Designing a minibinder for the ribonuclease P protein

An arginine at the start of a helix stands out on this target, the protein component of ribonuclease P from Actinomycetota. Beside it lie a sheet with small and hydrophobic side chains and another helix carrying more arginines. All structures and binding effects here are predictions from modelled interfaces, not measurements.

Target sequence: MSLIGRLHYRRDFDNLRINGKKVKRGFLSVAFNPGDDFSDGVRVAFAIGRSVGGAVVRNRVKRRLREVFHQMINKQISIPSGDYLIRVFPGAENKSFTCLTQTLEKIVEDLRKDIGSRGY

Starting 92-residue binder: NKNKKRRRRIRRRLRNVRRSRRAIKRALAQGVKIDDDVAELIEDFDDALDALENADEDDLDELEEMLEDVEEQAYIAMFYMEEAMEEEEEEQ

Computed backbone of the complex, before any changes:
């Protein structure tokens, strides 16, 4: 069972553009919008251009990043609930799984700091 | 009767993604500047919509699967296009 869904609705992308927080670390840029009190899940969309590679390469990068999210959840790493649009830049296709994991963990940490000082 | 509702929903979703493509093309024709990787995302969206337009109209399962992918690509392309449009408005 996957706890990670996909962004489906135009309104969610609109909210992400208007209200979302943007964090960039190396080959990844993330726009994030927190979920409401009734949502506990993570929903993800990937923006990966052809400069990263052909369709097979881009789908592999997408799969590996989804697996990083899954492993963070399985390790009980606190991932902010909400919507993530992940923009992937050239170079990501050559990174180790460890490098992808470390990069995404730093982005999640940045997002937690920016979401707010309340509840610490 | 059940297929009538599915076909109506498919047609509505298809109209929506066609509208997104037209909006992107209008923005490009008006001279909105985008970087190369956003242009690549738009090209992927355009290619995916073309494939959907040529798909078997009677294979509703396939159409719905393709629509899900095309809709995601449309909204991603619109996200970055609209971001670019807002940046140009600030410069003017």

That arginine is target R50. The binder's second helix faces it, while the third runs past target H8 to R17 and over the sheet at A47, L85 and R87. Mutations are always in the binder. Each trial is compared with the parent, the best design so far, and its mutations are kept only if it comes out ahead.

On the second helix, binder V38 grazes target R87, and binder E43 forms a salt bridge with target R50. If we introduce V38→W and E43→Y, what happens to binding? Predicted binding decreases sharply. The tryptophan rests against R87, but the tyrosine finds no steady partner, and binder E40 loses its hydrogen bond to the R50 backbone. The two bulky rings may shift the helix, though their effects cannot be separated.

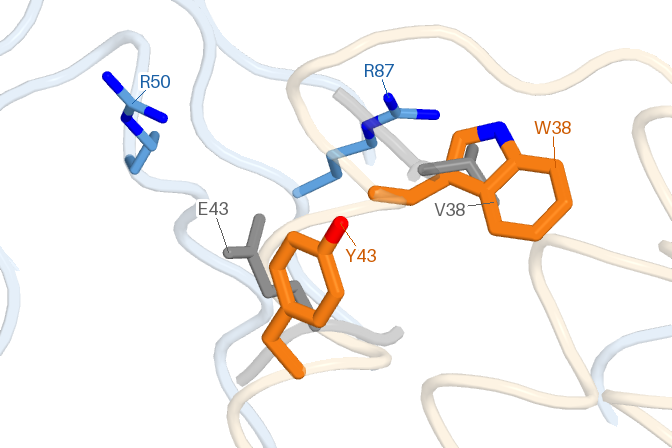
Binder V38→W and E43→Y beside target R50 and R87, with old side chains gray, new ones orange and target residues blue. In every panel, a dashed line is a polar contact in that particular model; the discussion ignores those that don't recur across predictions.

Binder L41 lies against target A47 and I48, and binder E83 pairs with target K22. Is binding gained or reduced with L41→M and E83→Q? Greatly reduced, in the prediction. Methionine touches only A47, glutamine merely brushes target R17 and K22, and binder E40 slips from target G49 and S51. Poorer hydrophobic fit and the missing charge could both contribute.

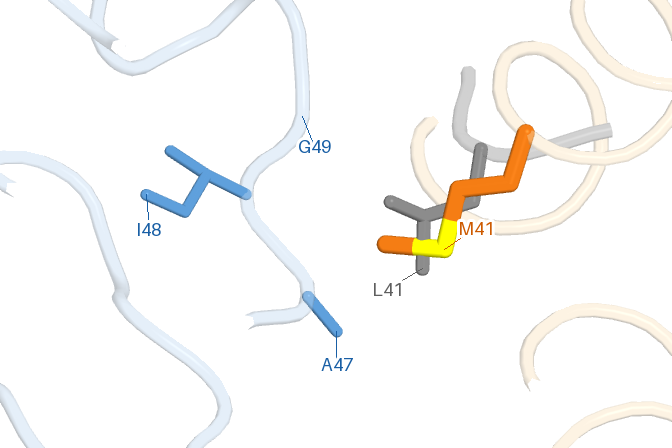
Binder L41→M near target A47, I48 and G49.

Binder E40 sits against target G49, R50 and S51, hydrogen bonding to the latter two, while binder E43 pairs with R50. Is E40→W with E43→R a neutral change? Yes, it is predicted to be about neutral. Tryptophan keeps only contact with R50, and the new arginine puts like charges close together. The contacts do not explain this tolerance, but neither glutamate appears indispensable.

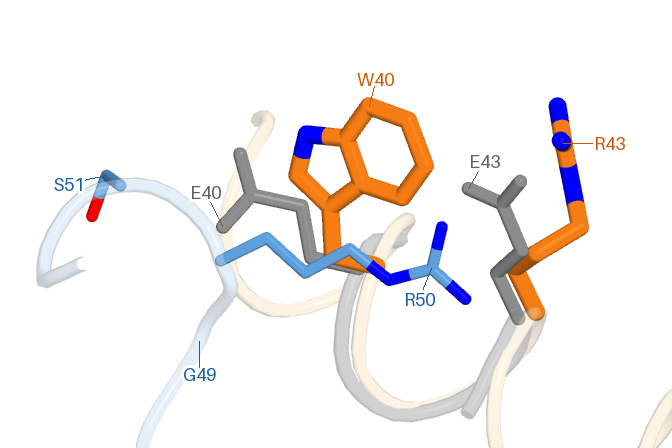
Binder E40→W and E43→R near target G49, R50 and S51.

Binder D44 forms salt bridges with target R50 and R58, and F79, on the binder's third helix, nestles against target L16, R17 and L85. What happens when the binder carries D44→S and F79→H? Modelled binding deteriorates badly. Serine scarcely reaches either arginine. Histidine keeps the ring's neighbours and adds a hydrogen bond to the target F13 backbone, but it is smaller and more polar. Either the lost charge or the less hydrophobic ring could be responsible.

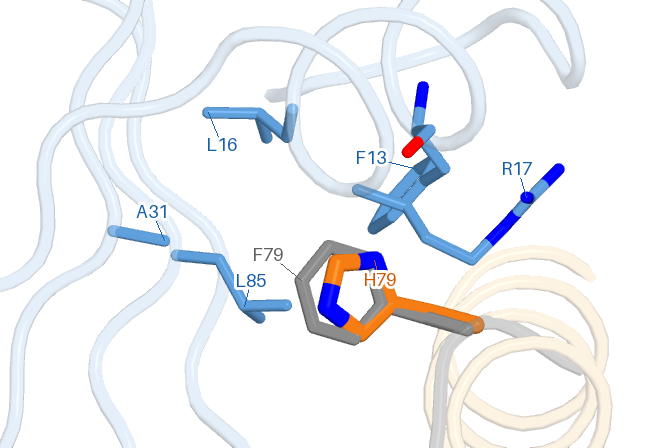
Binder F79→H among target F13, L16, R17, A31 and L85.

Binder Y80 covers target A47, L85 and R87, and binder E40 holds the target's G49 to S51 stretch. With E40→W and Y80→D introduced, how does binding respond? It is predicted to decrease. Tryptophan leans on R50 and S51. Aspartate pairs with R87, but binder D35 and D37 lose their own bridges to it. Since E40→W was tolerated earlier, uncovering the sheet's hydrophobic surface is the likelier cost.

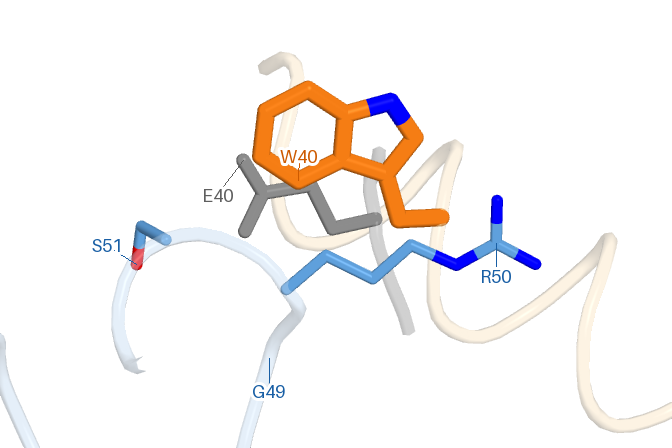
Binder E40→W beside target G49, R50 and S51.

Binder F79 and E86 both meet target R17, the first by packing and the second through charge. Do F79→Q and E86→Y gain or reduce binding? Predicted binding is greatly reduced. No reliable bound arrangement emerges, so new contacts cannot be described. A polar amide plausibly suits target L16 and L85 poorly, and the acid that paired with R17 is also gone.

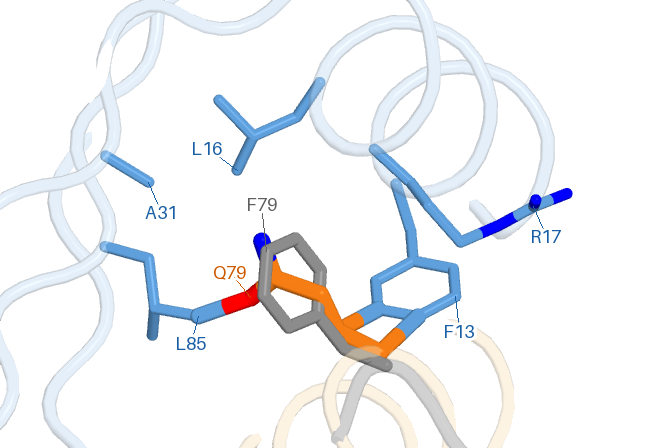
Binder F79→Q with target F13, L16, R17, A31 and L85.

Binder I76 fits among target F13, A47 and L85, while binder V38 skims target R87. Is V38→L with I76→W neutral for binding? No, it is predicted to be strongly detrimental. Leucine still only skims R87. Tryptophan contacts target F46 and A47, leaving F13 and L85, and binder E40 loses its hydrogen bond to the target R50 backbone. The large ring may not fit between the helix and the sheet.

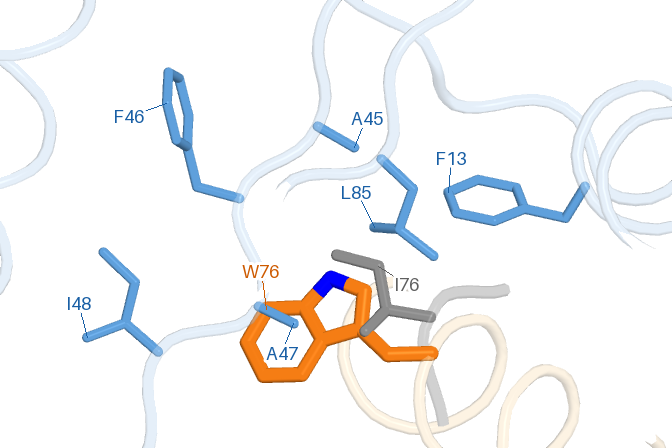
Binder I76→W among target F13, A45, F46, A47, I48 and L85.

Binder L41 touches target A47 and I48, and binder F79 touches target L16, R17 and L85. What becomes of binding with L41→T and F79→K? Computed binding deteriorates severely, and the binder's placement is too uncertain to interpret. Both helices give up a hydrophobic side chain, and lysine would bring positive charge near R17; either could hurt.

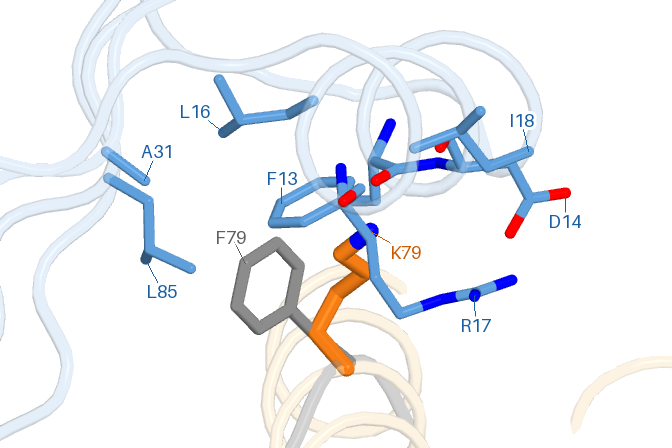
Binder F79→K, laid onto the parent's pose, near target F13, L16, R17 and L85.

Binder D37, early in the second helix, forms a salt bridge with target R87, while E91, at the end of the third, has no steady partner. If we introduce D37→F and E91→A, what happens? Predicted binding increases. Phenylalanine spreads across target A47, G49 and R87, and alanine touches nothing. Binder M78 also gains contact with target R10. Covering small residues and an arginine with a ring probably outweighs the lost salt bridges from binder D37 and D35, although the mutations are not tested separately. Both enter the new parent.

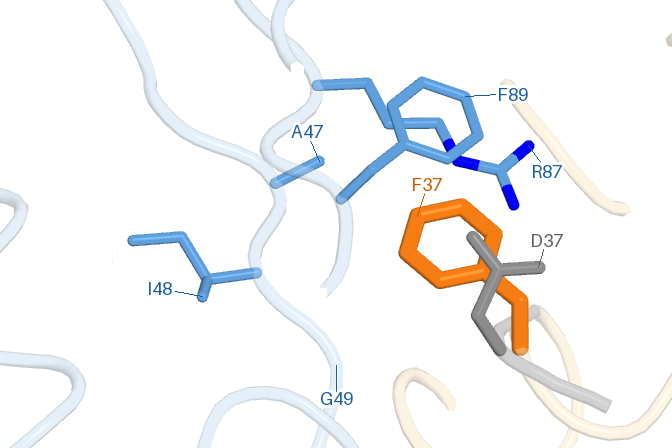
Binder D37→F beside target A47, I48, G49, R87 and F89.

Binder F37 now covers target A47, G49 and R87, and binder F79 still rests on target L16, R17 and L85. Is binding gained or reduced with F37→Y and F79→A? Reduced, and by a large predicted margin. The model finds no dependable way to seat the binder. Alanine removes a whole ring, which seems more disruptive than adding a hydroxyl, but the tyrosine cannot be cleared of blame.

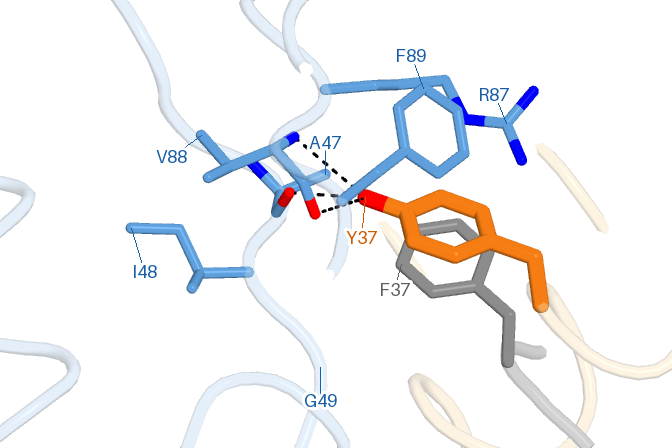
Binder F37→Y near target A47, I48, G49, R87, V88 and F89.

Binder F79 and Y80 share target L85, with the first also reaching target L16 and R17 and the second target A47 and R87. Is F79→M with Y80→N a neutral change? No, the prediction is strongly detrimental, with no trustworthy bound structure. Methionine is hydrophobic but flexible, and asparagine is small and polar, so this pair probably cannot replace two broad rings.

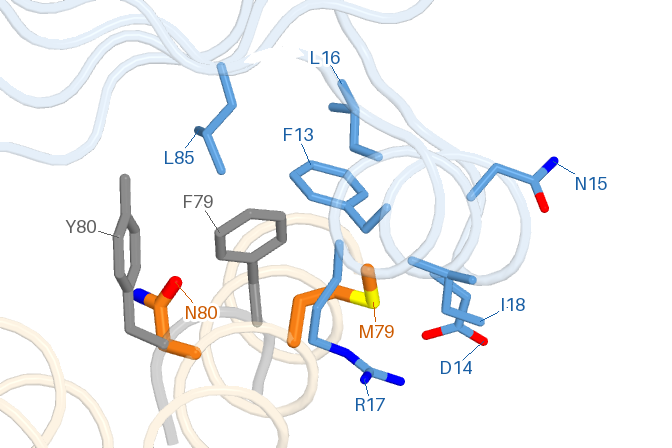
Binder F79→M and Y80→N, laid onto the parent's pose, near target F13, L16, R17 and L85.

Binder F37 lies over target A47, G49 and R87, and binder E43 both touches and pairs with target R50. What happens when the binder carries F37→L and E43→D? Modelled binding deteriorates. Leucine reaches target I48 and R87 but leaves A47 and G49, and the shorter acid hardly reaches R50. Position 43 tolerated even arginine earlier, so reduced coverage of the sheet is the likelier explanation.

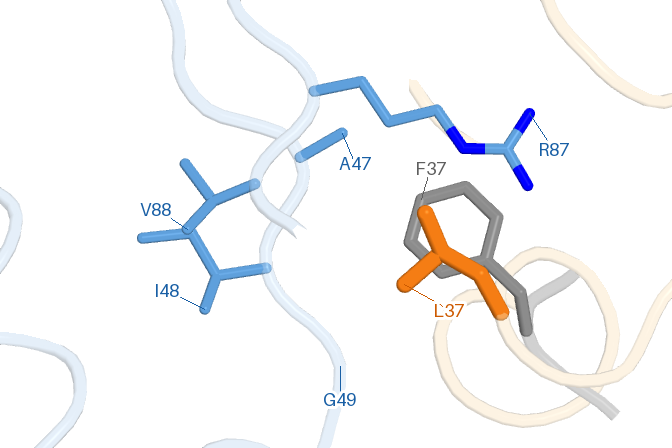
Binder F37→L near target A47, I48, G49, R87 and V88.

Binder Y80 contacts target A47, L85 and R87, while neighbouring M81 has no lasting target contact. With Y80→F and M81→V introduced, how does binding respond? It is predicted to stay put. Phenylalanine keeps the same partners and valine makes none, suggesting that the ring does the work and the hydroxyl adds little. The parent is unchanged.

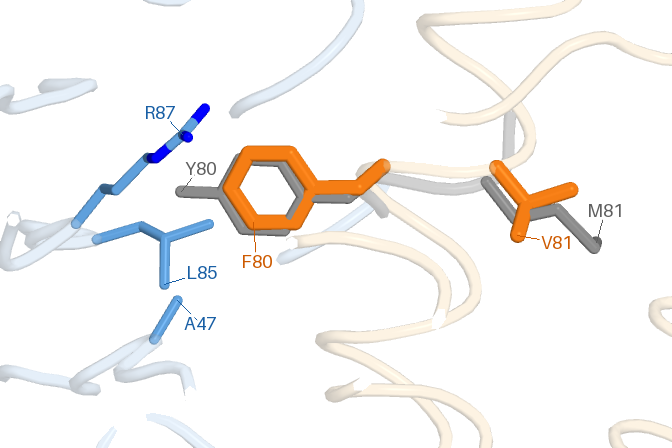
Binder Y80→F and M81→V with target A47, L85 and R87.

In this parent, binder L41 only brushes target I48, and binder E71 has no steady partner. Do L41→F and E71→S gain or reduce binding? Predicted binding is reduced. Phenylalanine settles on target A47 and serine touches nothing, while binder E40 and E43 stop packing against target R50. The larger ring may nudge the second helix out of position.

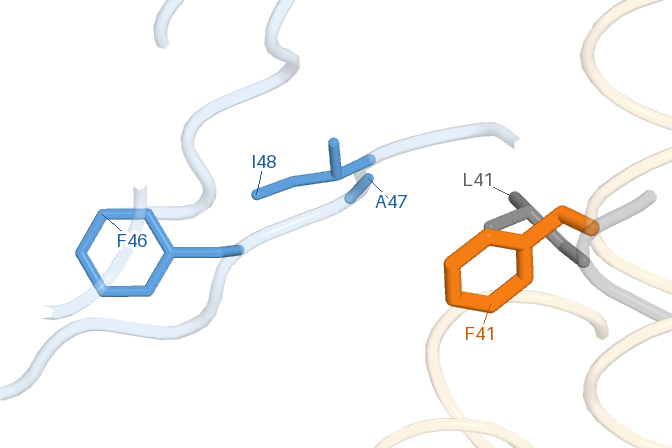
Binder L41→F beside target F46, A47 and I48.

Binder F79 rests on target L16, R17 and L85, and binder E82 bridges target R10 and R17 while sitting near the like charge of target D14. Is F79→Y with E82→K neutral? Yes, roughly neutral in the prediction. Tyrosine preserves the ring's contacts. Lysine pairs with D14 but now shares a charge with nearby R17, so this mixed patch may accept either sign.

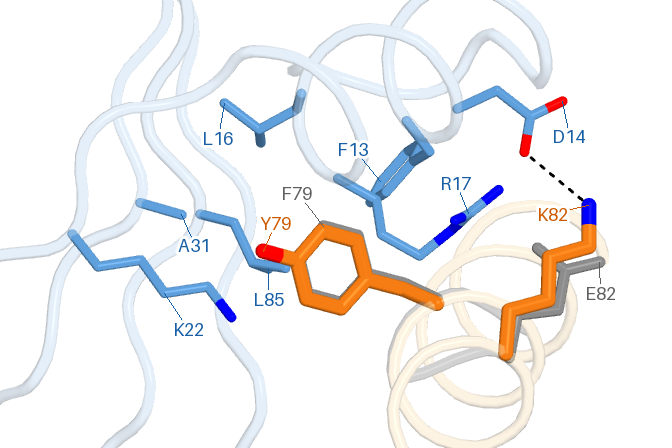
Binder F79→Y and E82→K near target D14, L16, R17 and L85.

Binder E83 touches target R17 and pairs with target K22, while binder E71 remains unengaged. What becomes of binding with E71→S and E83→D? Computed binding stays about level. Aspartate keeps both interactions, so a shorter acid apparently suffices, and serine again has no partner. The tolerance of E71→S here points to L41→F as the cause of that earlier decline.

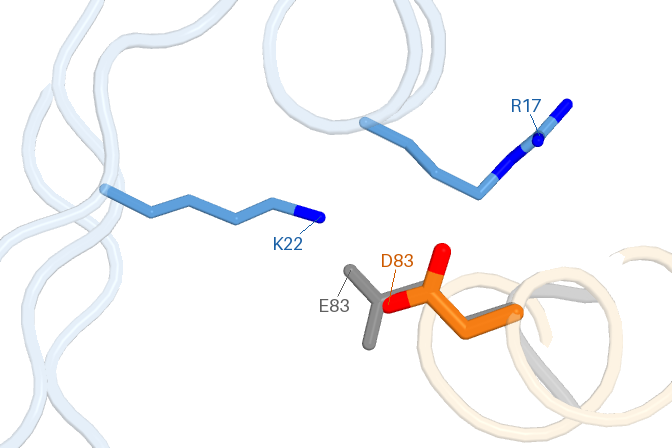
Binder E83→D beside target R17 and K22.

Binder Y75 lies along target Y9, R10 and F13, and binder M78 also touches R10. If we introduce Y75→D and M78→E, what happens? Predicted binding decreases. Glutamate gains a salt bridge with R10, while aspartate keeps R10 and F13 but loses Y9. The new charge pair probably cannot repay the loss of aromatic and hydrophobic surface.

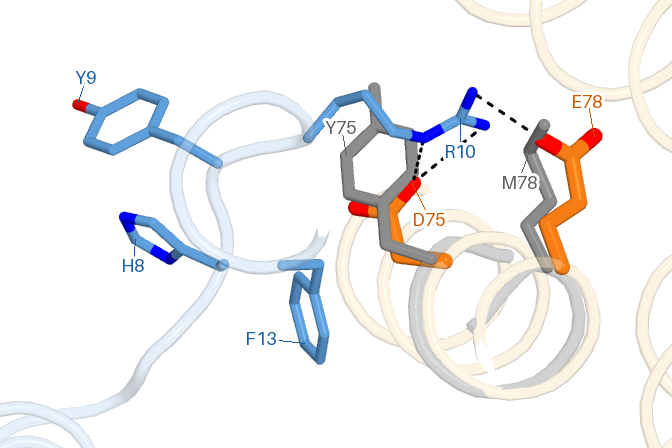
Binder Y75→D and M78→E near target H8, Y9, R10 and F13.

Binder I76 contacts target F13, A47 and L85, and binder Y80 contacts target A47, L85 and R87. Is binding gained or reduced with I76→T and Y80→F? Gained, according to the prediction. Threonine touches only A47, and phenylalanine keeps the tyrosine's partners. Nearby, binder E71 now reaches target H8, and binder E72 reaches target R6 and A45. Y80→F was about neutral alongside M81→V, which suggests that the smaller threonine lets the helix settle closer, consistent with the poor showing of tryptophan there. Both mutations are carried forward.

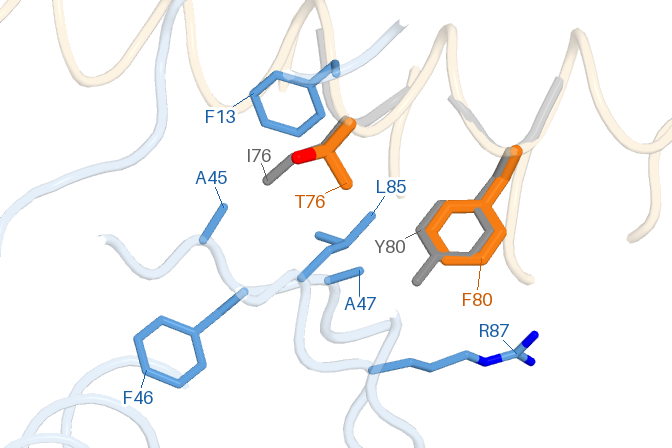
Binder I76→T and Y80→F near target F13, A45, F46, A47, L85 and R87.

Binder F79 still meets target L16, R17 and L85, while binder E87 has no steady partner. Is F79→Y with E87→A a neutral change? Yes, predicted binding is about the same, so the parent stands. Tyrosine keeps those contacts, alanine makes none, and a new salt bridge between binder D69 and target R6 brings no clear benefit. Either six-membered ring seems to fit.

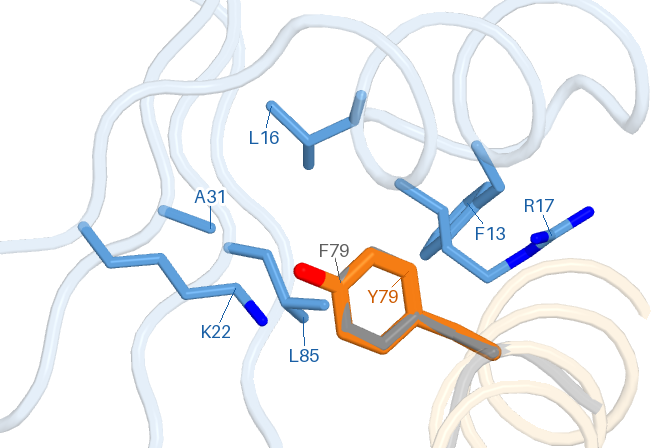
Binder F79→Y among target F13, L16, R17, K22, A31 and L85.

The best design carries D37→F, I76→T, Y80→F and E91→A. It is predicted to bind far better than the starting binder, with a confidently modelled interface.

Final binder sequence: NKNKKRRRRIRRRLRNVRRSRRAIKRALAQGVKIDDFVAELIEDFDDALDALENADEDDLDELEEMLEDVEEQAYTAMFFMEEAMEEEEEAQ

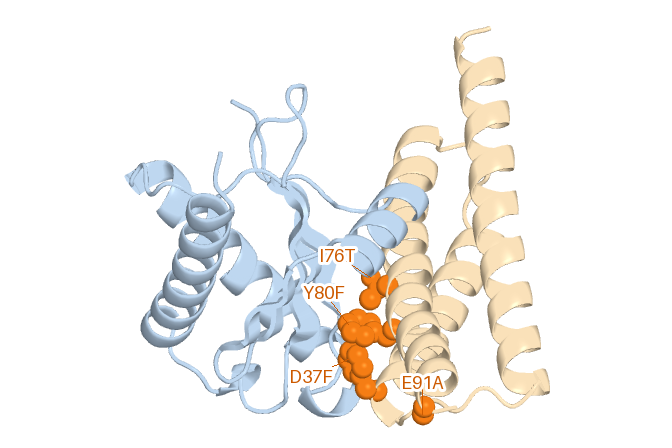
The whole final complex, with the target pale blue, the binder pale orange and side chains that differ from the start as orange spheres.

Although this target is rich in positive charge, the predictions favor an aromatic centre on the binder. They favor phenylalanine or tyrosine at binder position 79, against target L16, R17 and L85, and at 80, over target A47, L85 and R87. Phenylalanine at 37 extends that cover, and tyrosine at 75 lies along target H8 to F13. Between the rings, they favor a small threonine at 76 and keeping leucine at 41.

Around this centre, the favored design places acids: binder D44 against target R50 and R58, an acid at 83 against target K22, E86 against target R17, and E72 against target R6. Binder positions 40, 43 and 82 appear more forgiving. Because mutations came in pairs, individual assignments remain inferences, but the predictions argue against extra bulk at 38, 41 or 76, against anything other than a six-membered ring at 79, and against trading the rings at 75 or 80 for acids.